The surface this binder covers has three parts: a helix bearing both charged and nonpolar side chains, a loop with two aromatic rings, and several neighbouring strands. It belongs to YdaF, a ribosomal N-acetyltransferase from Actinomycetes, and the binder is a helical miniprotein of 86 residues.

The target sequence: MLRPAYPIRTARLLLRAFTPADLDELNDFQSRPEVARFLYWEPRSREESALALEARIRNSTLETEGEFLAVAVELAETGQLIGDLNLQWLSRAHRQGEFGFVFHPDHQGKGYASESATELLRLGFEELGLHRICGRCDARNTASWRLMERLGLRREAHLREAEVFKGEWGDEFVYAMLEDEWKSRCGTM

The starting binder: HETLAENPDYKRRLDRWLLISGGWENAAQSGRLPHIQRQGELFKEYVRLMVELMKAVEANDAEAFDRLDAQLEAVKARAEEVAAQR

Every structure and change in binding here is computed, not measured. Each variant makes one replacement in the parent, meaning the best design so far.

## Glu25→Ile

Glu25, on the binder's first helix, forms salt bridges with the target's Arg44 and Arg56 and rests against its Ala52 and Ala55. Is binding lost with Glu25→Ile?

Yes, predicted binding declines. Isoleucine keeps only the Ala52 contact. The likely cost is that two positively charged arginines lose their acidic partner.

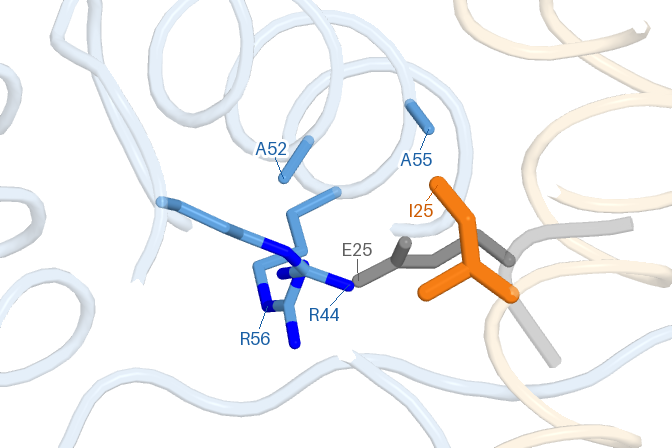
Glu25→Ile, with the old side chain gray, the new one orange, and target residues Arg44, Ala52, Ala55 and Arg56 blue. Here and below, any dashes link polar atoms that lie close in one sampled model; the description keeps to bonds found in a majority of the models.

## Ala28→Leu

The binder's Ala28 shares a backbone-to-backbone hydrogen bond with Tyr40 in the target's loop. Would Ala28→Leu be expected to raise or lower binding?

Raise it, most likely, and this variant becomes the parent. The hydrogen bond is no longer seen, but leucine lies against target Tyr40 and Trp41, while binder Asn26 and Gln29 settle against target Gln88 and Asn86, respectively. A larger nonpolar side chain probably covers aromatic surface that alanine cannot reach.

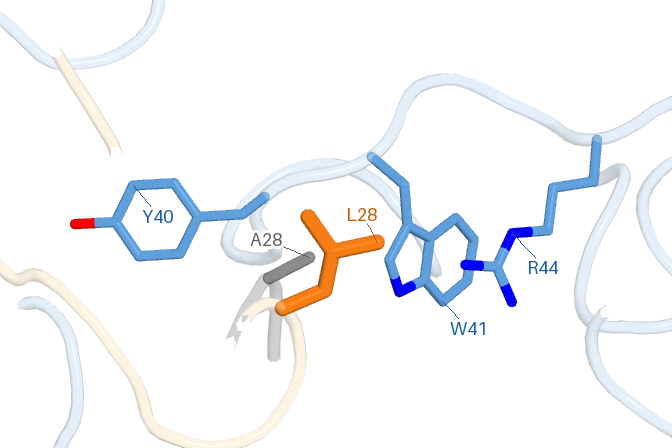
Ala28→Leu beside the target's Tyr40, Trp41 and Arg44.

## Met50→Asp

Met50, on the binder's second helix, touches Leu51 on the target's helix. Does Met50→Asp make the binder stick better?

No, modelled binding is much worse. Aspartate still meets Leu51, but pressing a charge against a hydrocarbon presumably strips away its water without offering anything in return.

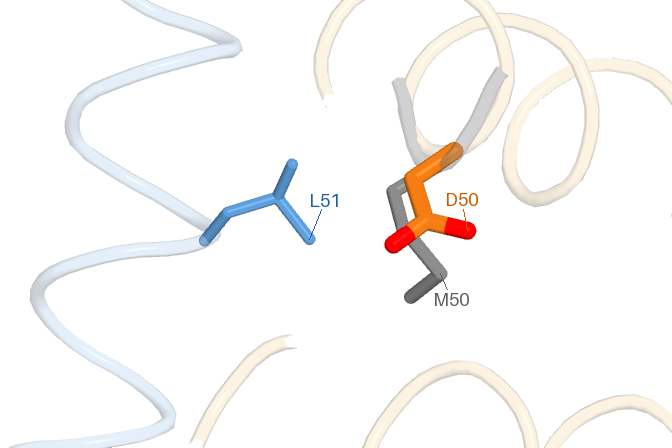
Met50→Asp next to the target's Leu51.

## Leu18→Lys

On the binder's first helix, Leu18 leans on target Glu54 and Arg58. True or false: Leu18→Lys would boost affinity?

False; predicted affinity goes down. Lysine forms a salt bridge with Glu54 and a backbone hydrogen bond with Arg58, and binder Lys44 pairs with target Glu42. However, binder Asp15 loses its bridge to Arg58. The new polar contacts apparently fail to repay that loss and the loss of leucine's nonpolar packing.

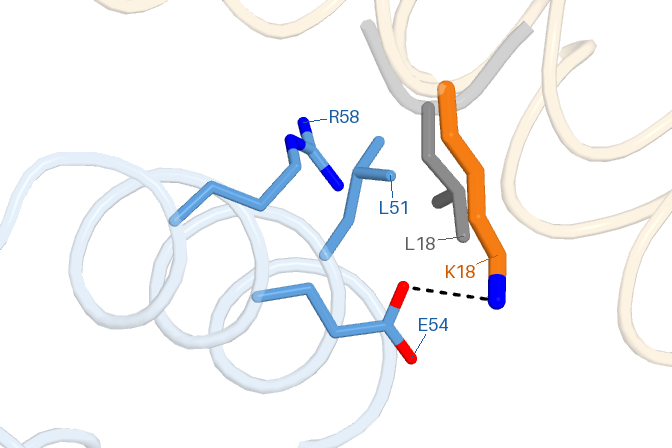
Leu18→Lys with the target's Leu51, Glu54 and Arg58.

## Lys11→Arg

Lys11, earlier on the same binder helix, has no lasting contact with the target. Does binding suffer with Lys11→Arg?

No, it is predicted to hold. Arginine finds no partner either, as one might expect when one positive side chain replaces another outside the interface. The parent keeps lysine.

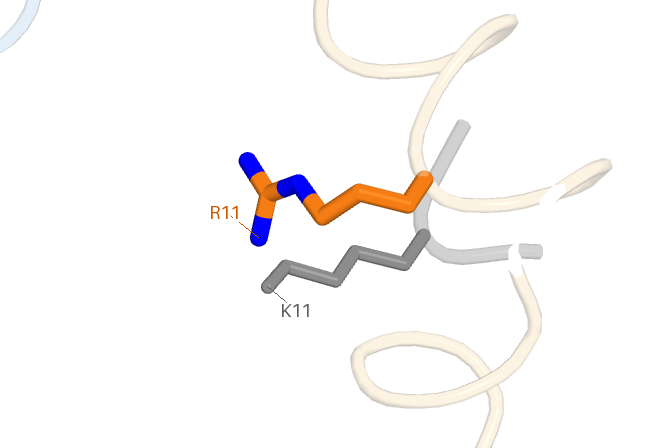
Lys11→Arg, with no target residue near enough to draw.

## Arg32→Tyr

The binder's loop residue Arg32 hydrogen-bonds to target Gln88 in the starting design but has no consistent partner in the current parent. Should Arg32→Tyr strengthen or weaken binding?

Weaken it, according to the prediction. Tyrosine only grazes target Arg136. Elsewhere, binder Glu25 slips off target Ala52 and Ala55, and binder Gln29 loses a hydrogen bond to target Arg56. A flexible, charged side chain may suit this spot better than a rigid ring.

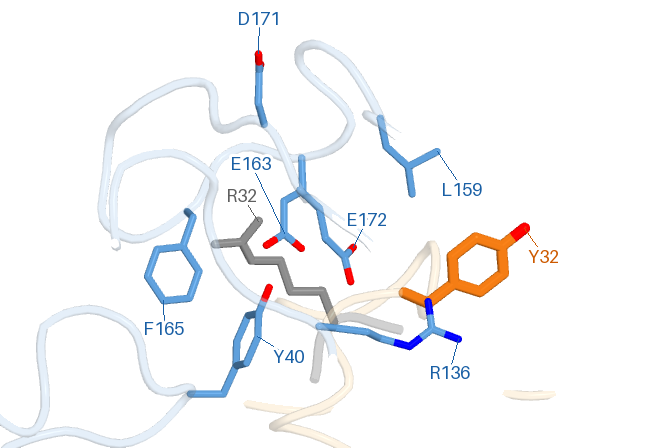
Arg32→Tyr amid target residues including Tyr40, Arg136, Glu163 and Phe165.

## Asn26→His

The binder's Asn26 sits against Phe68 and Gln88 on the target's strands and hydrogen-bonds to the backbone of its Gly66. Does Asn26→His give a tighter grip?

No, computed binding gets worse. Histidine keeps both packing partners and hydrogen-bonds to Gln88 instead of Gly66, while binder Gln29 loses its bond to target Arg56 and its packing against target Asn86. The bulkier ring may unsettle its neighbours.

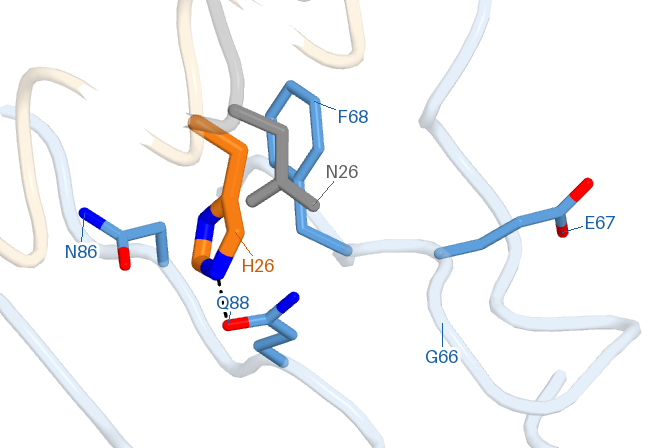
Asn26→His near the target's Gly66, Phe68, Asn86 and Gln88.

## Asp15→Ala

Asp15, on the binder's first helix, makes a salt bridge with target Arg58. True or false: Asp15→Ala would increase affinity?

False; affinity is expected to fall. Alanine merely brushes Arg58. Binder Glu25 also loses touch with target Ala52 and Ala55, as does binder Gln29 with target Arg56. The missing charge pair is the simplest explanation.

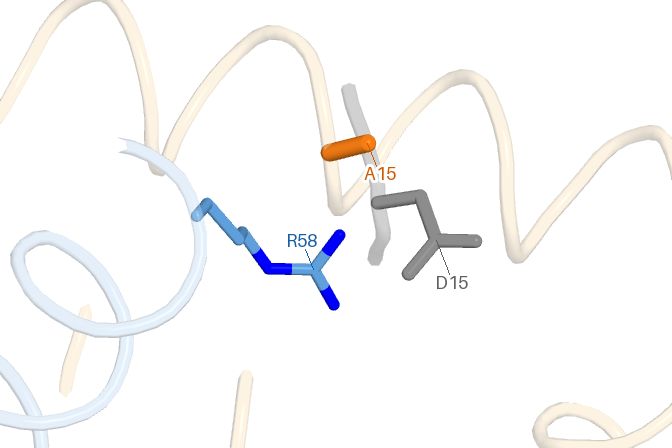
Asp15→Ala beside the target's Arg58.

## Glu25→Val

The parent's Glu25 still bridges target Arg44 and Arg56 and touches target Ala52 and Ala55. Is binding lost with Glu25→Val?

Yes, predicted binding drops sharply. The binder cannot be placed on the target reliably, so there are no new contacts to interpret. Valine, like isoleucine, removes the negative charge, suggesting that the arginine pairing matters, though why valine fares worse is unclear.

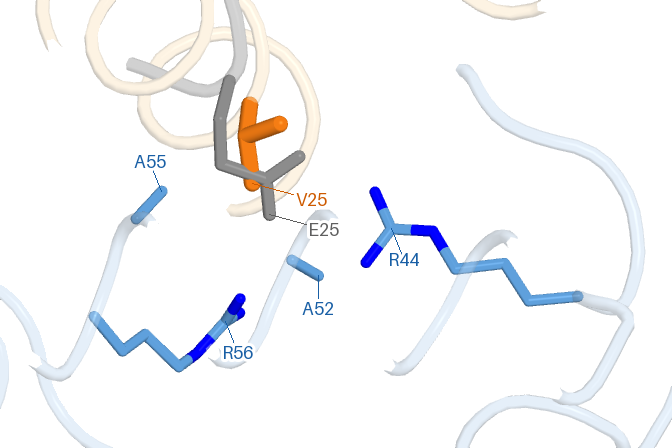
Glu25→Val with the target's Arg44, Ala52, Ala55 and Arg56.

## Leu18→Ile

The binder's Leu18 lies against Glu54 and Arg58 on the target's helix. Relative to the parent, would Leu18→Ile raise or lower binding?

Raise it, by a large predicted margin, making this the new parent. Isoleucine keeps both contacts and adds target Ala55. Binder Leu19, Ser21 and Gln29 gain contacts with target Arg58, Leu51 and Leu39, respectively, although binder Glu25 leaves the two target alanines and Gln29 loses its bond to target Arg56. Isoleucine is the same size as leucine but branches closer to the backbone, so shape probably explains the gain.

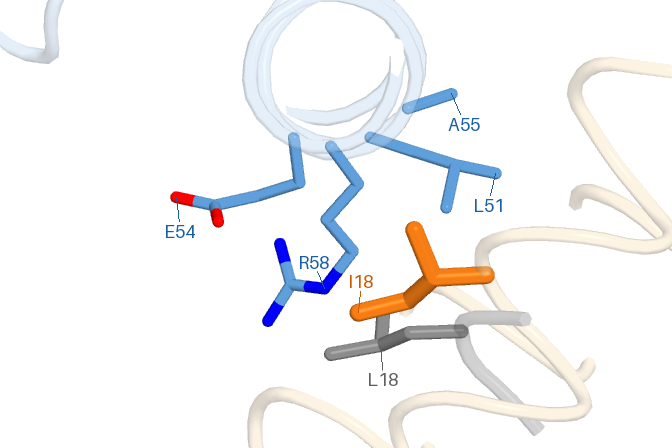
Leu18→Ile alongside the target's Leu51, Glu54, Ala55 and Arg58.

## Gly40→Ala

Gly40, in the binder's second helix, makes no regular contact with the target. Does Gly40→Ala help the binder stick?

Yes, modelled binding improves, and the replacement is carried forward. The added methyl group meets the target's Tyr40. Alanine also favors a helix more than glycine does, so both packing and a steadier backbone may contribute.

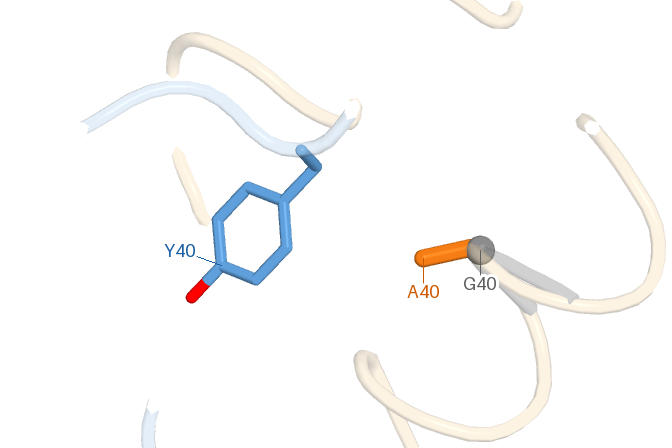
The binder's Gly40→Ala next to the target's Tyr40.

## Lys76→Leu

Lys76 sits on the binder's third helix, clear of the target. True or false: Lys76→Leu would improve affinity?

False; computed affinity stays about level, and the parent stands. Binder Glu25 picks up a contact with target Trp41, but the leucine itself seems too distant to contribute.

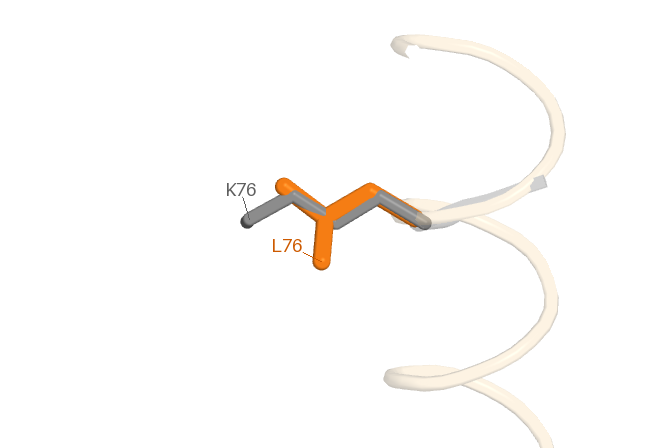
Lys76→Leu, with no target residue within drawing range.

## Asn26→Thr

In this parent, Asn26 rests on the target's Phe68 and Gln88. Does Asn26→Thr cost any binding?

No, binding is largely preserved in the prediction, and the parent keeps asparagine. Threonine touches the same two residues and adds a backbone hydrogen bond with Gln88. Set beside histidine in an earlier parent, this suggests that compact polar side chains fit here.

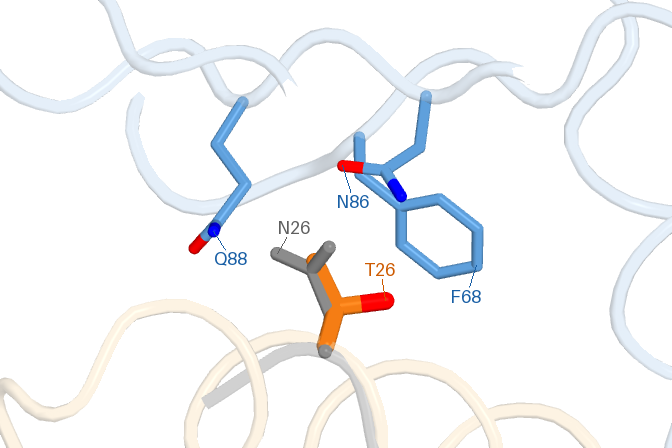
Asn26→Thr with the target's Phe68, Asn86 and Gln88.

## Ile36→Leu

Ile36, on the binder's second helix, contacts target Tyr40. Would Ile36→Leu be expected to push binding up or down?

Neither; it would likely leave binding unchanged, so it is not adopted. Leucine keeps Tyr40 and reaches target Glu163, while binder Glu25 and Gln29 gain contacts with target Trp41 and Tyr40, respectively. Either isomer seems to cover the ring adequately, and the extra contacts bring no evident benefit.

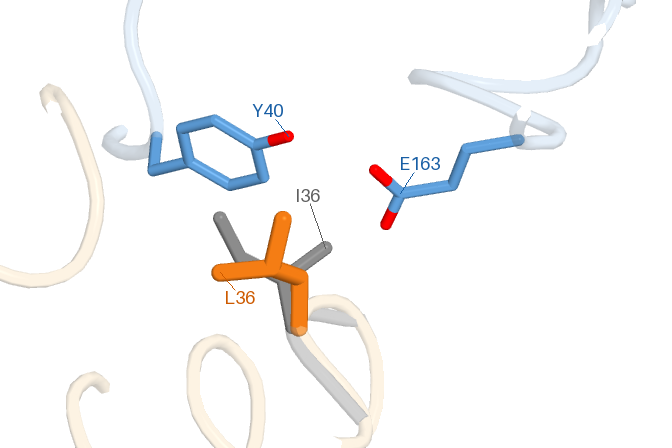
Ile36→Leu near the target's Tyr40 and Glu163.

## Gly23→Val

Gly23, in the binder's first helix, only just reaches target Phe68. Does Gly23→Val make the binder hold on better?

No, predicted binding stays roughly where it was, and glycine remains. Valine does nestle against Phe68, but the awkwardness of fitting a branched side chain here may offset that gain.

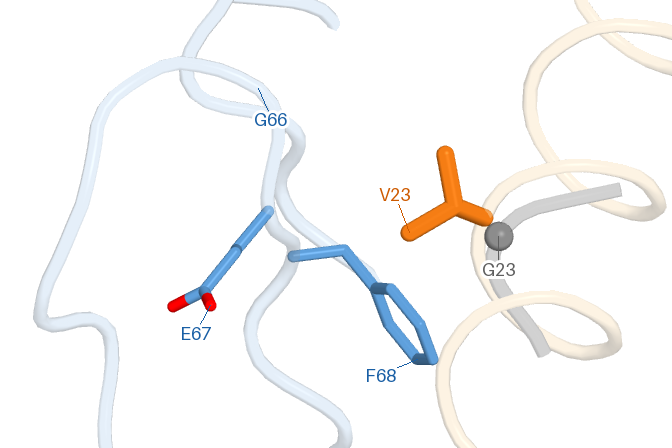
Gly23→Val beside the target's Gly66, Glu67 and Phe68.

## What this target wants

The best design combines Leu18→Ile, Ala28→Leu and Gly40→Ala. It is predicted to bind far better than the start, with a confidently modelled interface.

Its sequence: HETLAENPDYKRRLDRWILISGGWENALQSGRLPHIQRQAELFKEYVRLMVELMKAVEANDAEAFDRLDAQLEAVKARAEEVAAQR

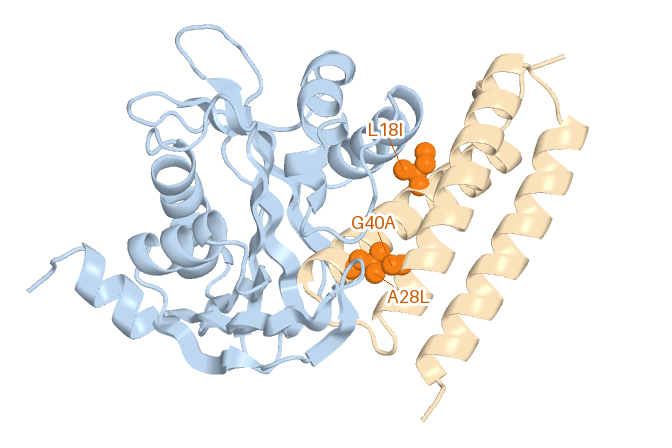
The final complex, with the target pale blue, the binder pale orange, and side chains that differ from the start as orange spheres.

Along the target's helix, the predictions favor nonpolar packing supported by charge pairs. Binder position 18 does best with isoleucine among the residues tried, and Met50 supplies a nonpolar partner for target Leu51. Acidic side chains are favored at binder position 15, facing target Arg58, and position 25, facing target Arg44 and Arg56.

Around the target's Tyr40, the preference is for nonpolar cover from the binder: leucine at 28, alanine at 40, and isoleucine or leucine at 36. Toward the strands, it is for asparagine or threonine at binder position 26 and arginine at 32, which in the final model reaches target Gln88, Leu90 and Glu98.

The predictions argue against removing either of those binder acids, introducing lysine at 18 or aspartate at 50, and placing histidine at 26 or tyrosine at 32. The replacements away from the interface change little, and an added contact does not by itself mean stronger predicted binding.